Interviewer: The target is an ArsR family transcriptional regulator from Planctomycetota.

Target sequence: MRILSRLLTGPATYQALCAAAGHASGPLYHHVRALVTFELMYRYERDEYRITSLGRTLLRSWLRTASGVSRLRRSGKRS

Starting minibinder: HSESSSEIGYRKFYKILKAFVEKYKEKKKLKKTKDKKEKKKIKKKIKKLEIKLIMLFKDYNKFAKSQ

Computed backbone of the complex, before any changes:
């Protein structure tokens, strides 16, 4: 979910999203397409992506759910 | 063919996104619903999706760790 996290700091190009995700451009294309399809992010211009309100909400839920799983296995863990 | 790692990661990612979006839609539906029987059905669906998400996150984390 590094793609949506990067967009919290502002709009990004596709290449900036690749860098944030640590992926080559090919594998990332499908991730970006899925995020746009589910309306979690949108393409503002040819090569500028922005997060939606729904995307922010789901990112928050994603992190909380992932933290809940970690908490079950490693109660009280920090950083 | 040798593209298995990226494709597997994408499919797991897609399943998680789909389940999150589905849960969110049910939560919105719950807010609009007044009927007690229908509210109970919607709450049941949301609970199933929450359990599904925990399982999907565990599976995704296991996959990512094995890479």
């Amino acid at each position: 979910m590094r793609i949506l996290s990067r967009l919290l700091t502002g709009p990004a190009t596709y290449q900036a999203l690749c860098a944030a995700a640590g992926h080559a451009s090919g594998p990332l294309y499908h991730h970006v397409r899925a995020l746009v399809t589910f309306e979690l992010m949108y393409r503002y211009e040819r090569d500028e992506y922005r997060i939606t309100s729904l995307g922010r909400t789901l990112l928050r839920s994603w992190l909380r759910t992932a933290s809940g799983v970690s908490r079950l296995r490693r109660s009280g863990k920090r950083s | 063919h040798s593209e298995s790692s990226s494709e597997i990661g994408y499919r797991k990612f897609y399943k998680i996104l789909k389940a999150f979006v589905e849960k969110y839609k049910e939560k919105k539906k719950l807010k609009k619903t007044k009927d007690k029987k229908e509210k109970k059905k919607i709450k049941k669906k949301i609970k199933k999706l929450e359990i599904k998400l925990i399982m999907l996150f565990k599976d995704y984390n296991k996959f990512a760790k094995s890479q």

Designer: All structures and outcomes here are computed predictions, not measurements.

Interviewer: The first round changes the binder's Tyr10 to Phe and Phe57 to His. What happens?

Designer: Predicted affinity rises, and the pair becomes the template. Without its hydroxyl, position 10 still lies against the target's His30, His31 and Ala34. On the binder's second helix, the more polar His57 keeps target Trp62 and Thr65 but loses Ala66. This round cannot separate the two effects.

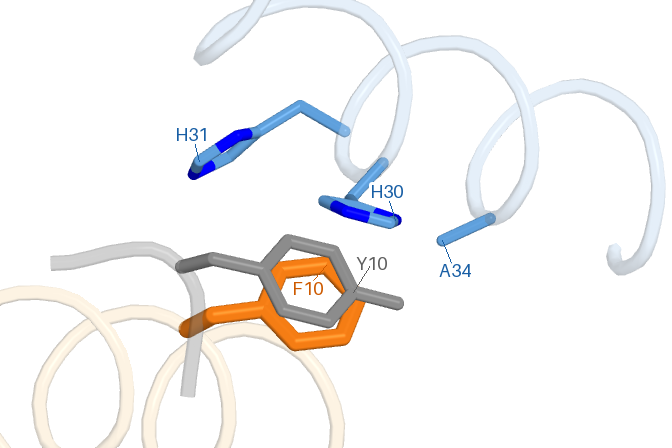
Tyr10 to Phe beside target His30, His31 and Ala34, with the old side chain gray, the new one orange and target residues blue. These views use one predicted model apiece and draw its polar contacts as dashes; a bond that most other predictions lack is treated as absent in the text.

Interviewer: What about Tyr14 to Trp, Phe20 to His and Lys65 to Pro?

Designer: The modelled interaction is about as strong as before, so the template stays. Trp14 covers target Ala34 and Phe38, as tyrosine did, and binder position 65 makes no lasting contact either way. His20 trades the target's Leu54 and Thr57 for Ser61 and Trp62, hydrogen bonding to the serine.

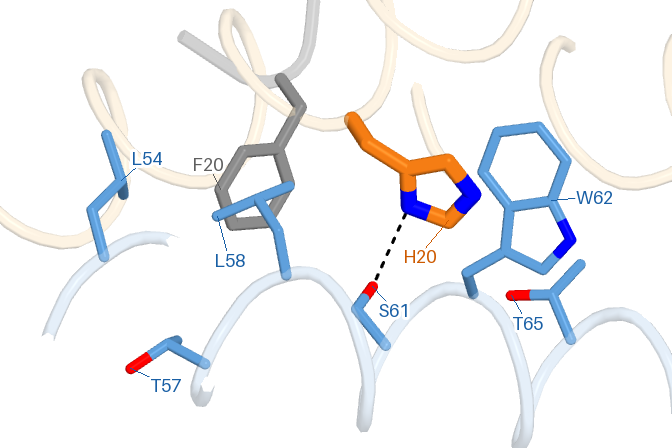
Phe20 to His, with target Leu54, Thr57, Leu58, Ser61, Trp62 and Thr65.

Interviewer: And Phe13 to Leu, Tyr60 to Trp and Asn61 to Ser?

Designer: That design underperforms badly in silico and is dropped. It has no reliable placement on the target, so I cannot describe new contacts. In the template, Phe13 sits among target Met1, His31, Leu35 and Trp62, and Tyr60 also meets Trp62, while Asn61 is peripheral. Leucine may underfill the first site, or tryptophan crowd the second.

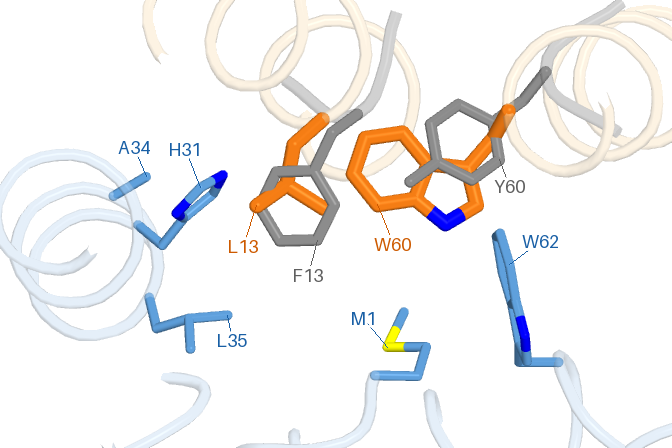
Phe13 to Leu and Tyr60 to Trp, with target Met1, His31, Ala34, Leu35 and Trp62.

Interviewer: How does Phe20 to His do alone?

Designer: It is predicted to strengthen binding greatly, and it joins the template. Histidine again hydrogen bonds to target Ser61 and rests against Leu58 and Trp62, while the binder's Tyr24 picks up Thr57 and Leu58. A small ring with polar nitrogens plausibly suits a serine among hydrophobic neighbours. Evidently Trp14, Pro65 or both cancelled this benefit earlier.

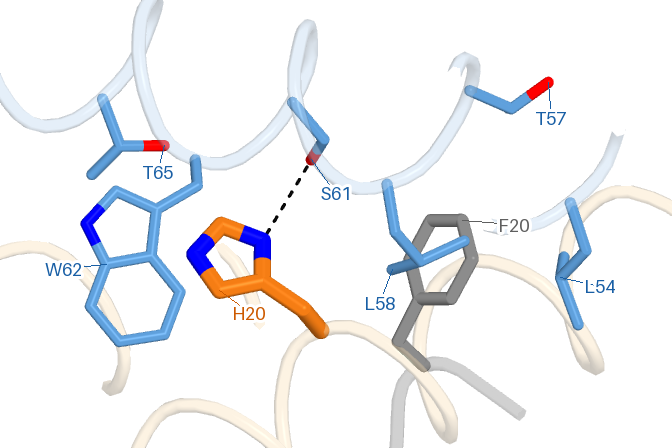
Phe20 to His, shown with target Leu54, Thr57, Leu58, Ser61, Trp62 and Thr65.

Interviewer: Next come Ser2 to Pro, Phe13 to Trp and Lys58 to Leu.

Designer: The modelled interaction gets stronger, and all three carry forward. Trp13 keeps the phenylalanine's partners and also reaches target Ala34. The binder's Leu58 offers target Val69 a fully nonpolar neighbour in place of lysine, while Pro2 has no stable contact. Better hydrophobic coverage is a reasonable explanation, though no single mutation can take the credit.

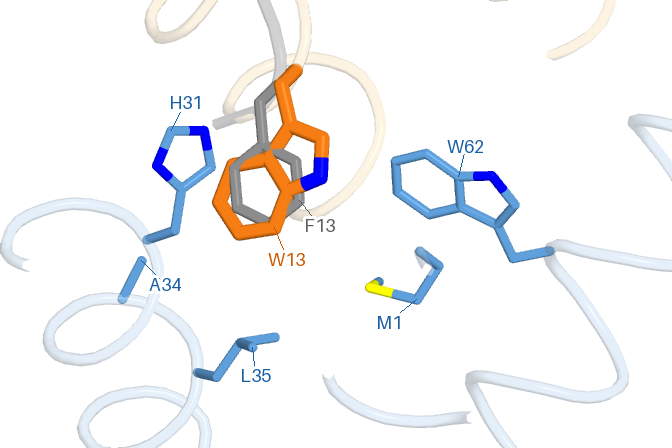
Phe13 to Trp among target Met1, His31, Ala34, Leu35 and Trp62.

Interviewer: What if Phe10 goes back to Tyr?

Designer: Predicted affinity is essentially unchanged, and Phe10 stays. Both rings lean on target His30 and His31, so the hydroxyl appears unimportant. That hints that His57 drove the first round's gain, although the template has changed since.

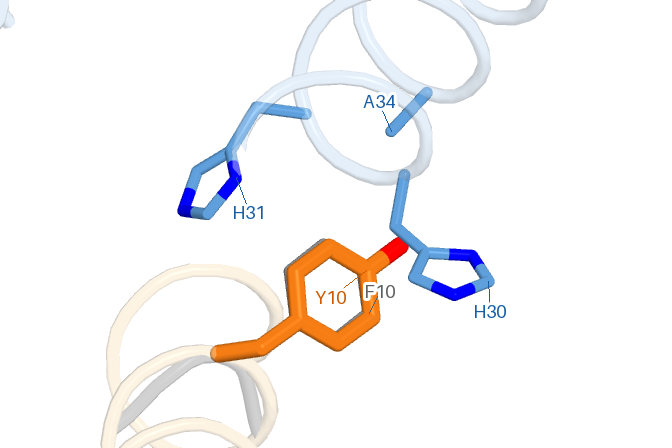
Phe10 to Tyr beside target His30 and His31.

Interviewer: How about His20 to Tyr, Ile54 to Met and His57 to Leu?

Designer: Predicted affinity falls steeply, so none is kept. Tyr20 hydrogen bonds to target Thr65 and the backbone of Ser61, but the binder's Trp13 loses Met1 and its Leu17 loses Trp62. Leu57 gives up target Ala66, and Met54 stays marginal. The longer ring may disturb nearby packing; extra hydrogen bonding does not guarantee a better design.

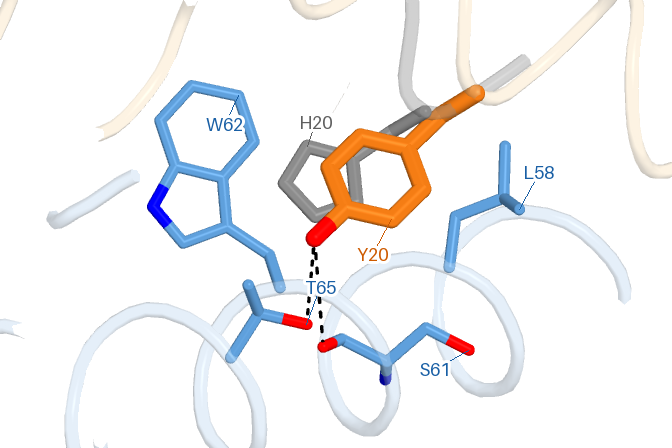
His20 to Tyr, with target Leu58, Ser61, Trp62 and Thr65.

Interviewer: What does Ile16 to Lys do?

Designer: It is predicted to weaken binding sharply and is set aside. Lysine still touches target Trp62, but the binder's His57 no longer does. A branched hydrophobic side chain probably seats that tryptophan better than a flexible, charged one.

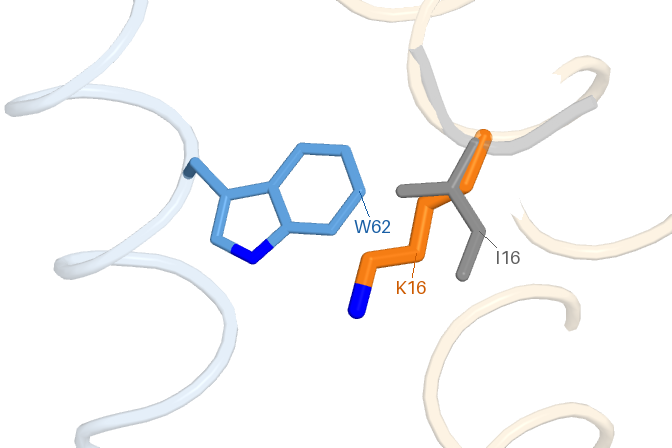
Ile16 to Lys against target Trp62.

Interviewer: And Ile54 to Val with His57 to Phe?

Designer: The pair underperforms the template by a wide margin in silico. Phe57 keeps target Trp62, Thr65 and Ala66 and adds Val69, while Val54 only grazes Val69. The contacts do not explain the loss. It fits a preference for histidine at 57, but the smaller valine could also affect the binder's own packing.

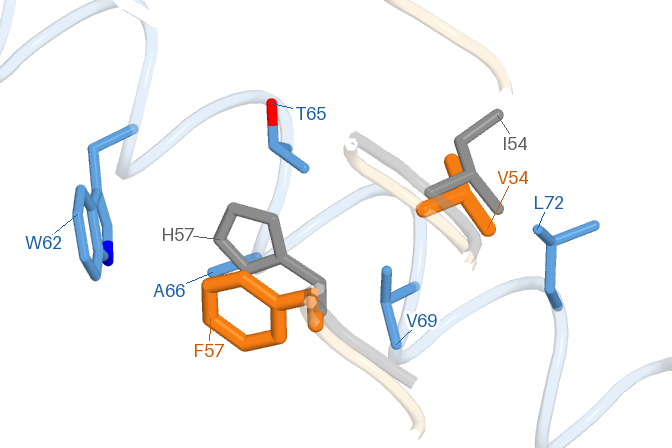
His57 to Phe and Ile54 to Val, with target Trp62, Thr65, Ala66, Val69 and Leu72.

Interviewer: Now Leu17 to Gln, Tyr24 to Phe and His57 to Gln?

Designer: Predicted binding is far weaker, with no dependable bound arrangement, so the template stands. Its Leu17 nestles among target Leu35, Phe38 and Trp62, where a polar amide would probably be poorly accommodated. However, Tyr24's site by target Leu54, Thr57 and Leu58 changes too, as does His57's by Trp62, so the blame is uncertain.

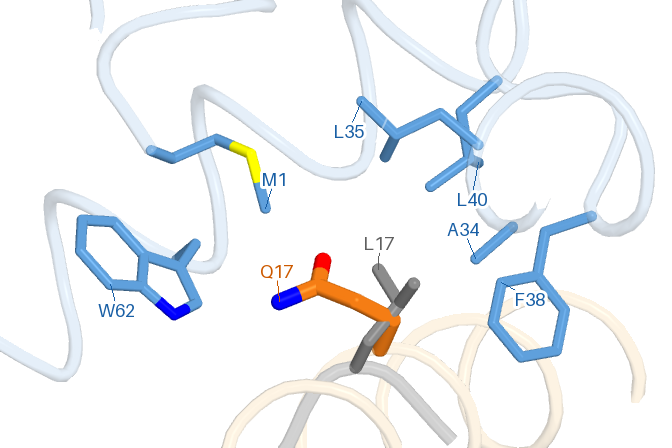
Leu17 to Gln, with target Met1, Ala34, Leu35, Phe38, Leu40 and Trp62.

Interviewer: What comes of Lys18 to His, Val21 to Ser and Leu53 to Met?

Designer: The modelled interaction gets much weaker, and they are discarded. His18 still meets target Phe38, and Met53 only brushes the target. Valine at 21 spans target Phe38 and Leu58, whereas serine reaches only Phe38. Putting a small polar group on that hydrophobic patch is a plausible cost.

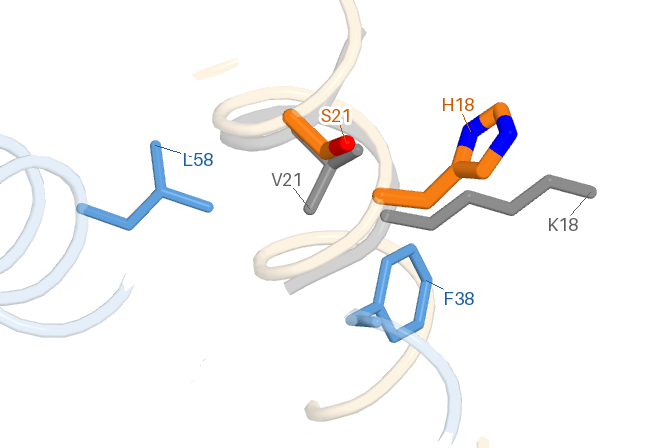
Val21 to Ser and Lys18 to His near target Phe38 and Leu58.

Interviewer: Take Leu17 to Ile, Tyr24 to Glu and Leu58 to Ala.

Designer: Predicted affinity falls, so we keep the template. Ile17 swaps target Leu35 for Met1, Glu24 loses the target's Leu58, and the binder's Ala58 scarcely reaches Val69. Each gives up some hydrophobic packing, and any could contribute.

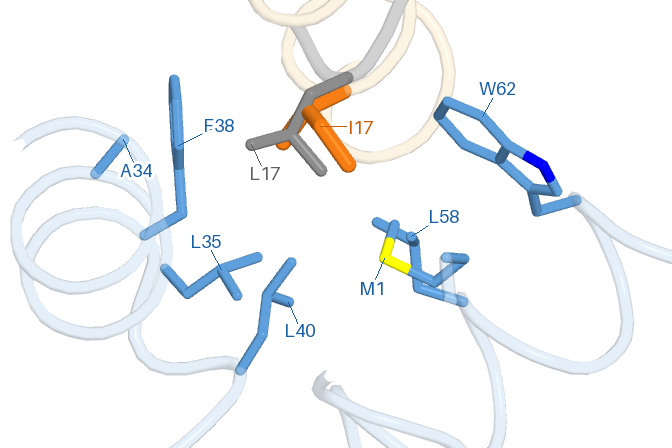
Leu17 to Ile, with target Met1, Ala34, Leu35, Phe38, Leu40, Leu58 and Trp62.

Interviewer: And Val21 to Leu with Tyr24 to Gln?

Designer: That pair underperforms in silico and is not adopted. Leu21 retains target Phe38 and Leu58, though the binder's Lys18 loses Phe38. Gln24 holds only target Thr57, leaving both Leu54 and Leu58. As with glutamate, a polar chain seems a poor substitute for a ring over those leucines, though neither mutation appears alone.

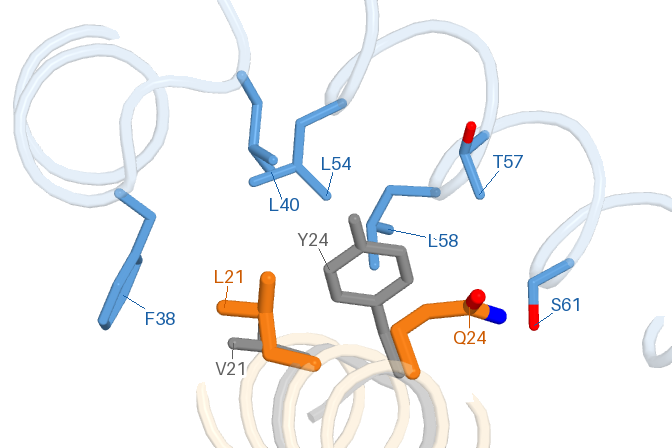
Tyr24 to Gln and Val21 to Leu, with target Phe38, Leu40, Leu54, Thr57, Leu58 and Ser61.

Interviewer: What about Ile16 to His, Lys18 to Glu and Leu58 to Tyr?

Designer: They are predicted to weaken binding severely and are left out. His16 and Glu18 still touch target Trp62 and Phe38 respectively, but Tyr58 loses Val69. The binder's His20 also loses its hydrogen bond to Ser61, and His57 comes off Trp62. That last change accompanied Lys16 too, suggesting that position 16 helps organize this region.

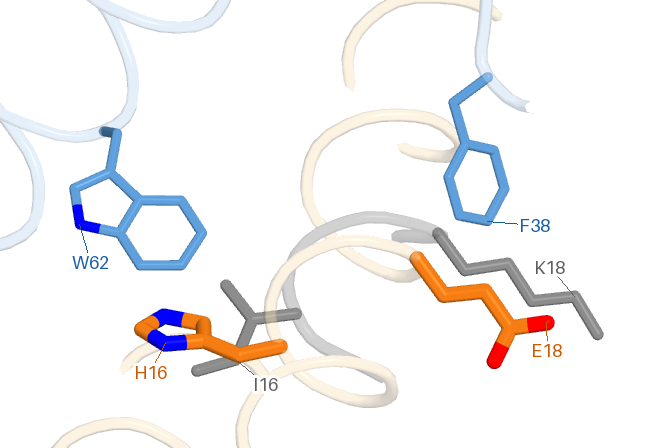
Ile16 to His and Lys18 to Glu, with target Phe38 and Trp62.

Interviewer: How do His20 to Val, Val21 to Met and His57 to Tyr fare?

Designer: Far below the template in silico. Val20 cannot supply the hydrogen bond to target Ser61, and Tyr57 shifts from Trp62 and Thr65 toward Val69. Met21 keeps valine's partners. The binder's Trp13 and Leu17 also lose Trp62, so much of the packing around that target residue unravels, a likely reason for the drop.

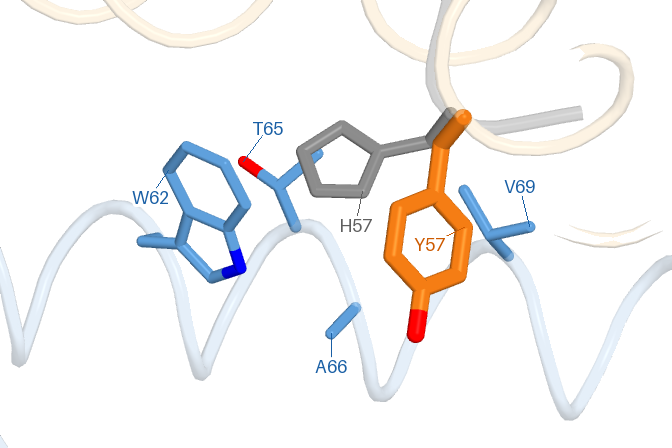
His57 to Tyr, with target Trp62, Thr65, Ala66 and Val69.

Interviewer: What does His57 to Leu do by itself?

Designer: The modelled interaction gets weaker, so histidine stays. Leucine keeps target Thr65 and Ala66 but exchanges Trp62 for Val69. Histidine's compact polar ring may fit best between the tryptophan and threonine. Touching Trp62 cannot be the whole explanation, since phenylalanine does that too.

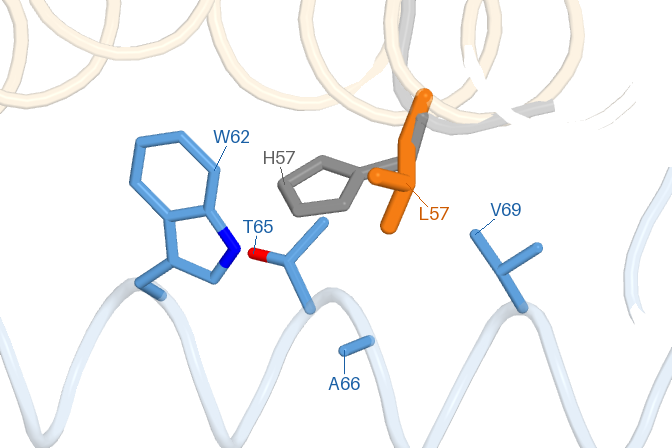
His57 to Leu, with target Trp62, Thr65, Ala66 and Val69.

Interviewer: And Tyr14 to Glu?

Designer: Predicted affinity holds about level, and the template is unchanged. Glutamate loses target Phe38 and only skims Ala34, so the tyrosine's packing appears dispensable. The binder's Leu17, Lys18 and Val21 also contact Phe38, which may explain the tolerance.

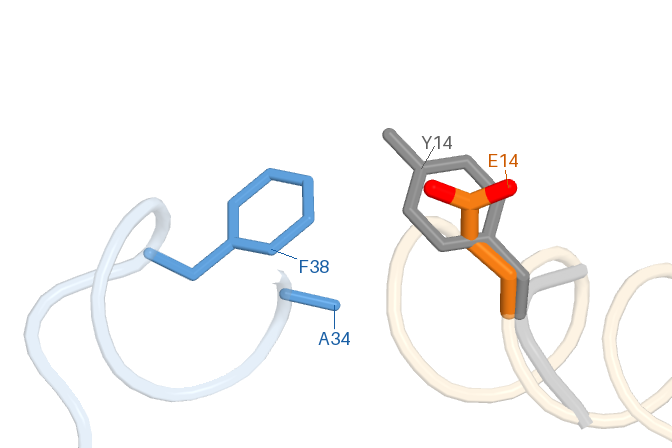
Tyr14 to Glu near target Ala34 and Phe38.

Interviewer: Which design comes out best overall?

Designer: The template from round five, which far outperforms the start in silico and has a confidently predicted interface. It carries Ser2 to Pro, Tyr10 to Phe, Phe13 to Trp, Phe20 to His, Phe57 to His and Lys58 to Leu.

Its sequence: HPESSSEIGFRKWYKILKAHVEKYKEKKKLKKTKDKKEKKKIKKKIKKLEIKLIMLHLDYNKFAKSQ

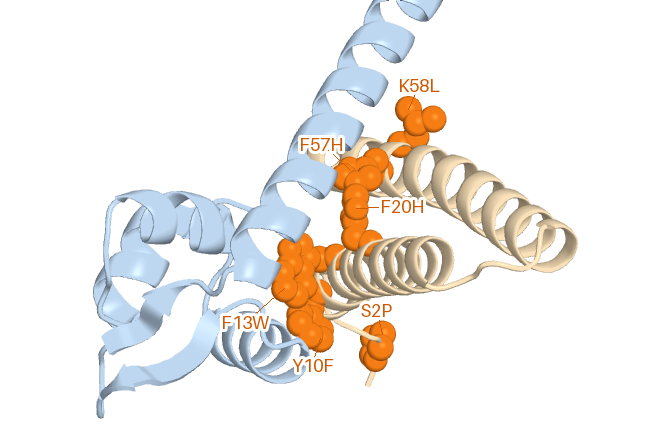
The whole final complex, target pale blue and binder pale orange, with side chains that differ from the start as orange spheres.

Interviewer: So what does this target want from a binder?

Designer: The predictions favor enclosing target Trp62 with binder positions 13, 16, 17, 20 and 57. Single mutations give the clearest support: histidine at 20, hydrogen bonding to target Ser61; isoleucine over lysine at 16; and histidine over leucine at 57.

Combined mutations suggest, less firmly, a large aromatic at 13, leucine at 17, valine at 21 by target Phe38, tyrosine at 24 over the target's Leu54 and Leu58, and leucine at binder position 58 against target Val69. Position 10 accepts phenylalanine or tyrosine, and 14 tolerates glutamate.

The predictions argue against polar or charged replacements at 16, 17, 21 and 24, and against exchanging either interface histidine for something more hydrophobic, even when that adds contacts.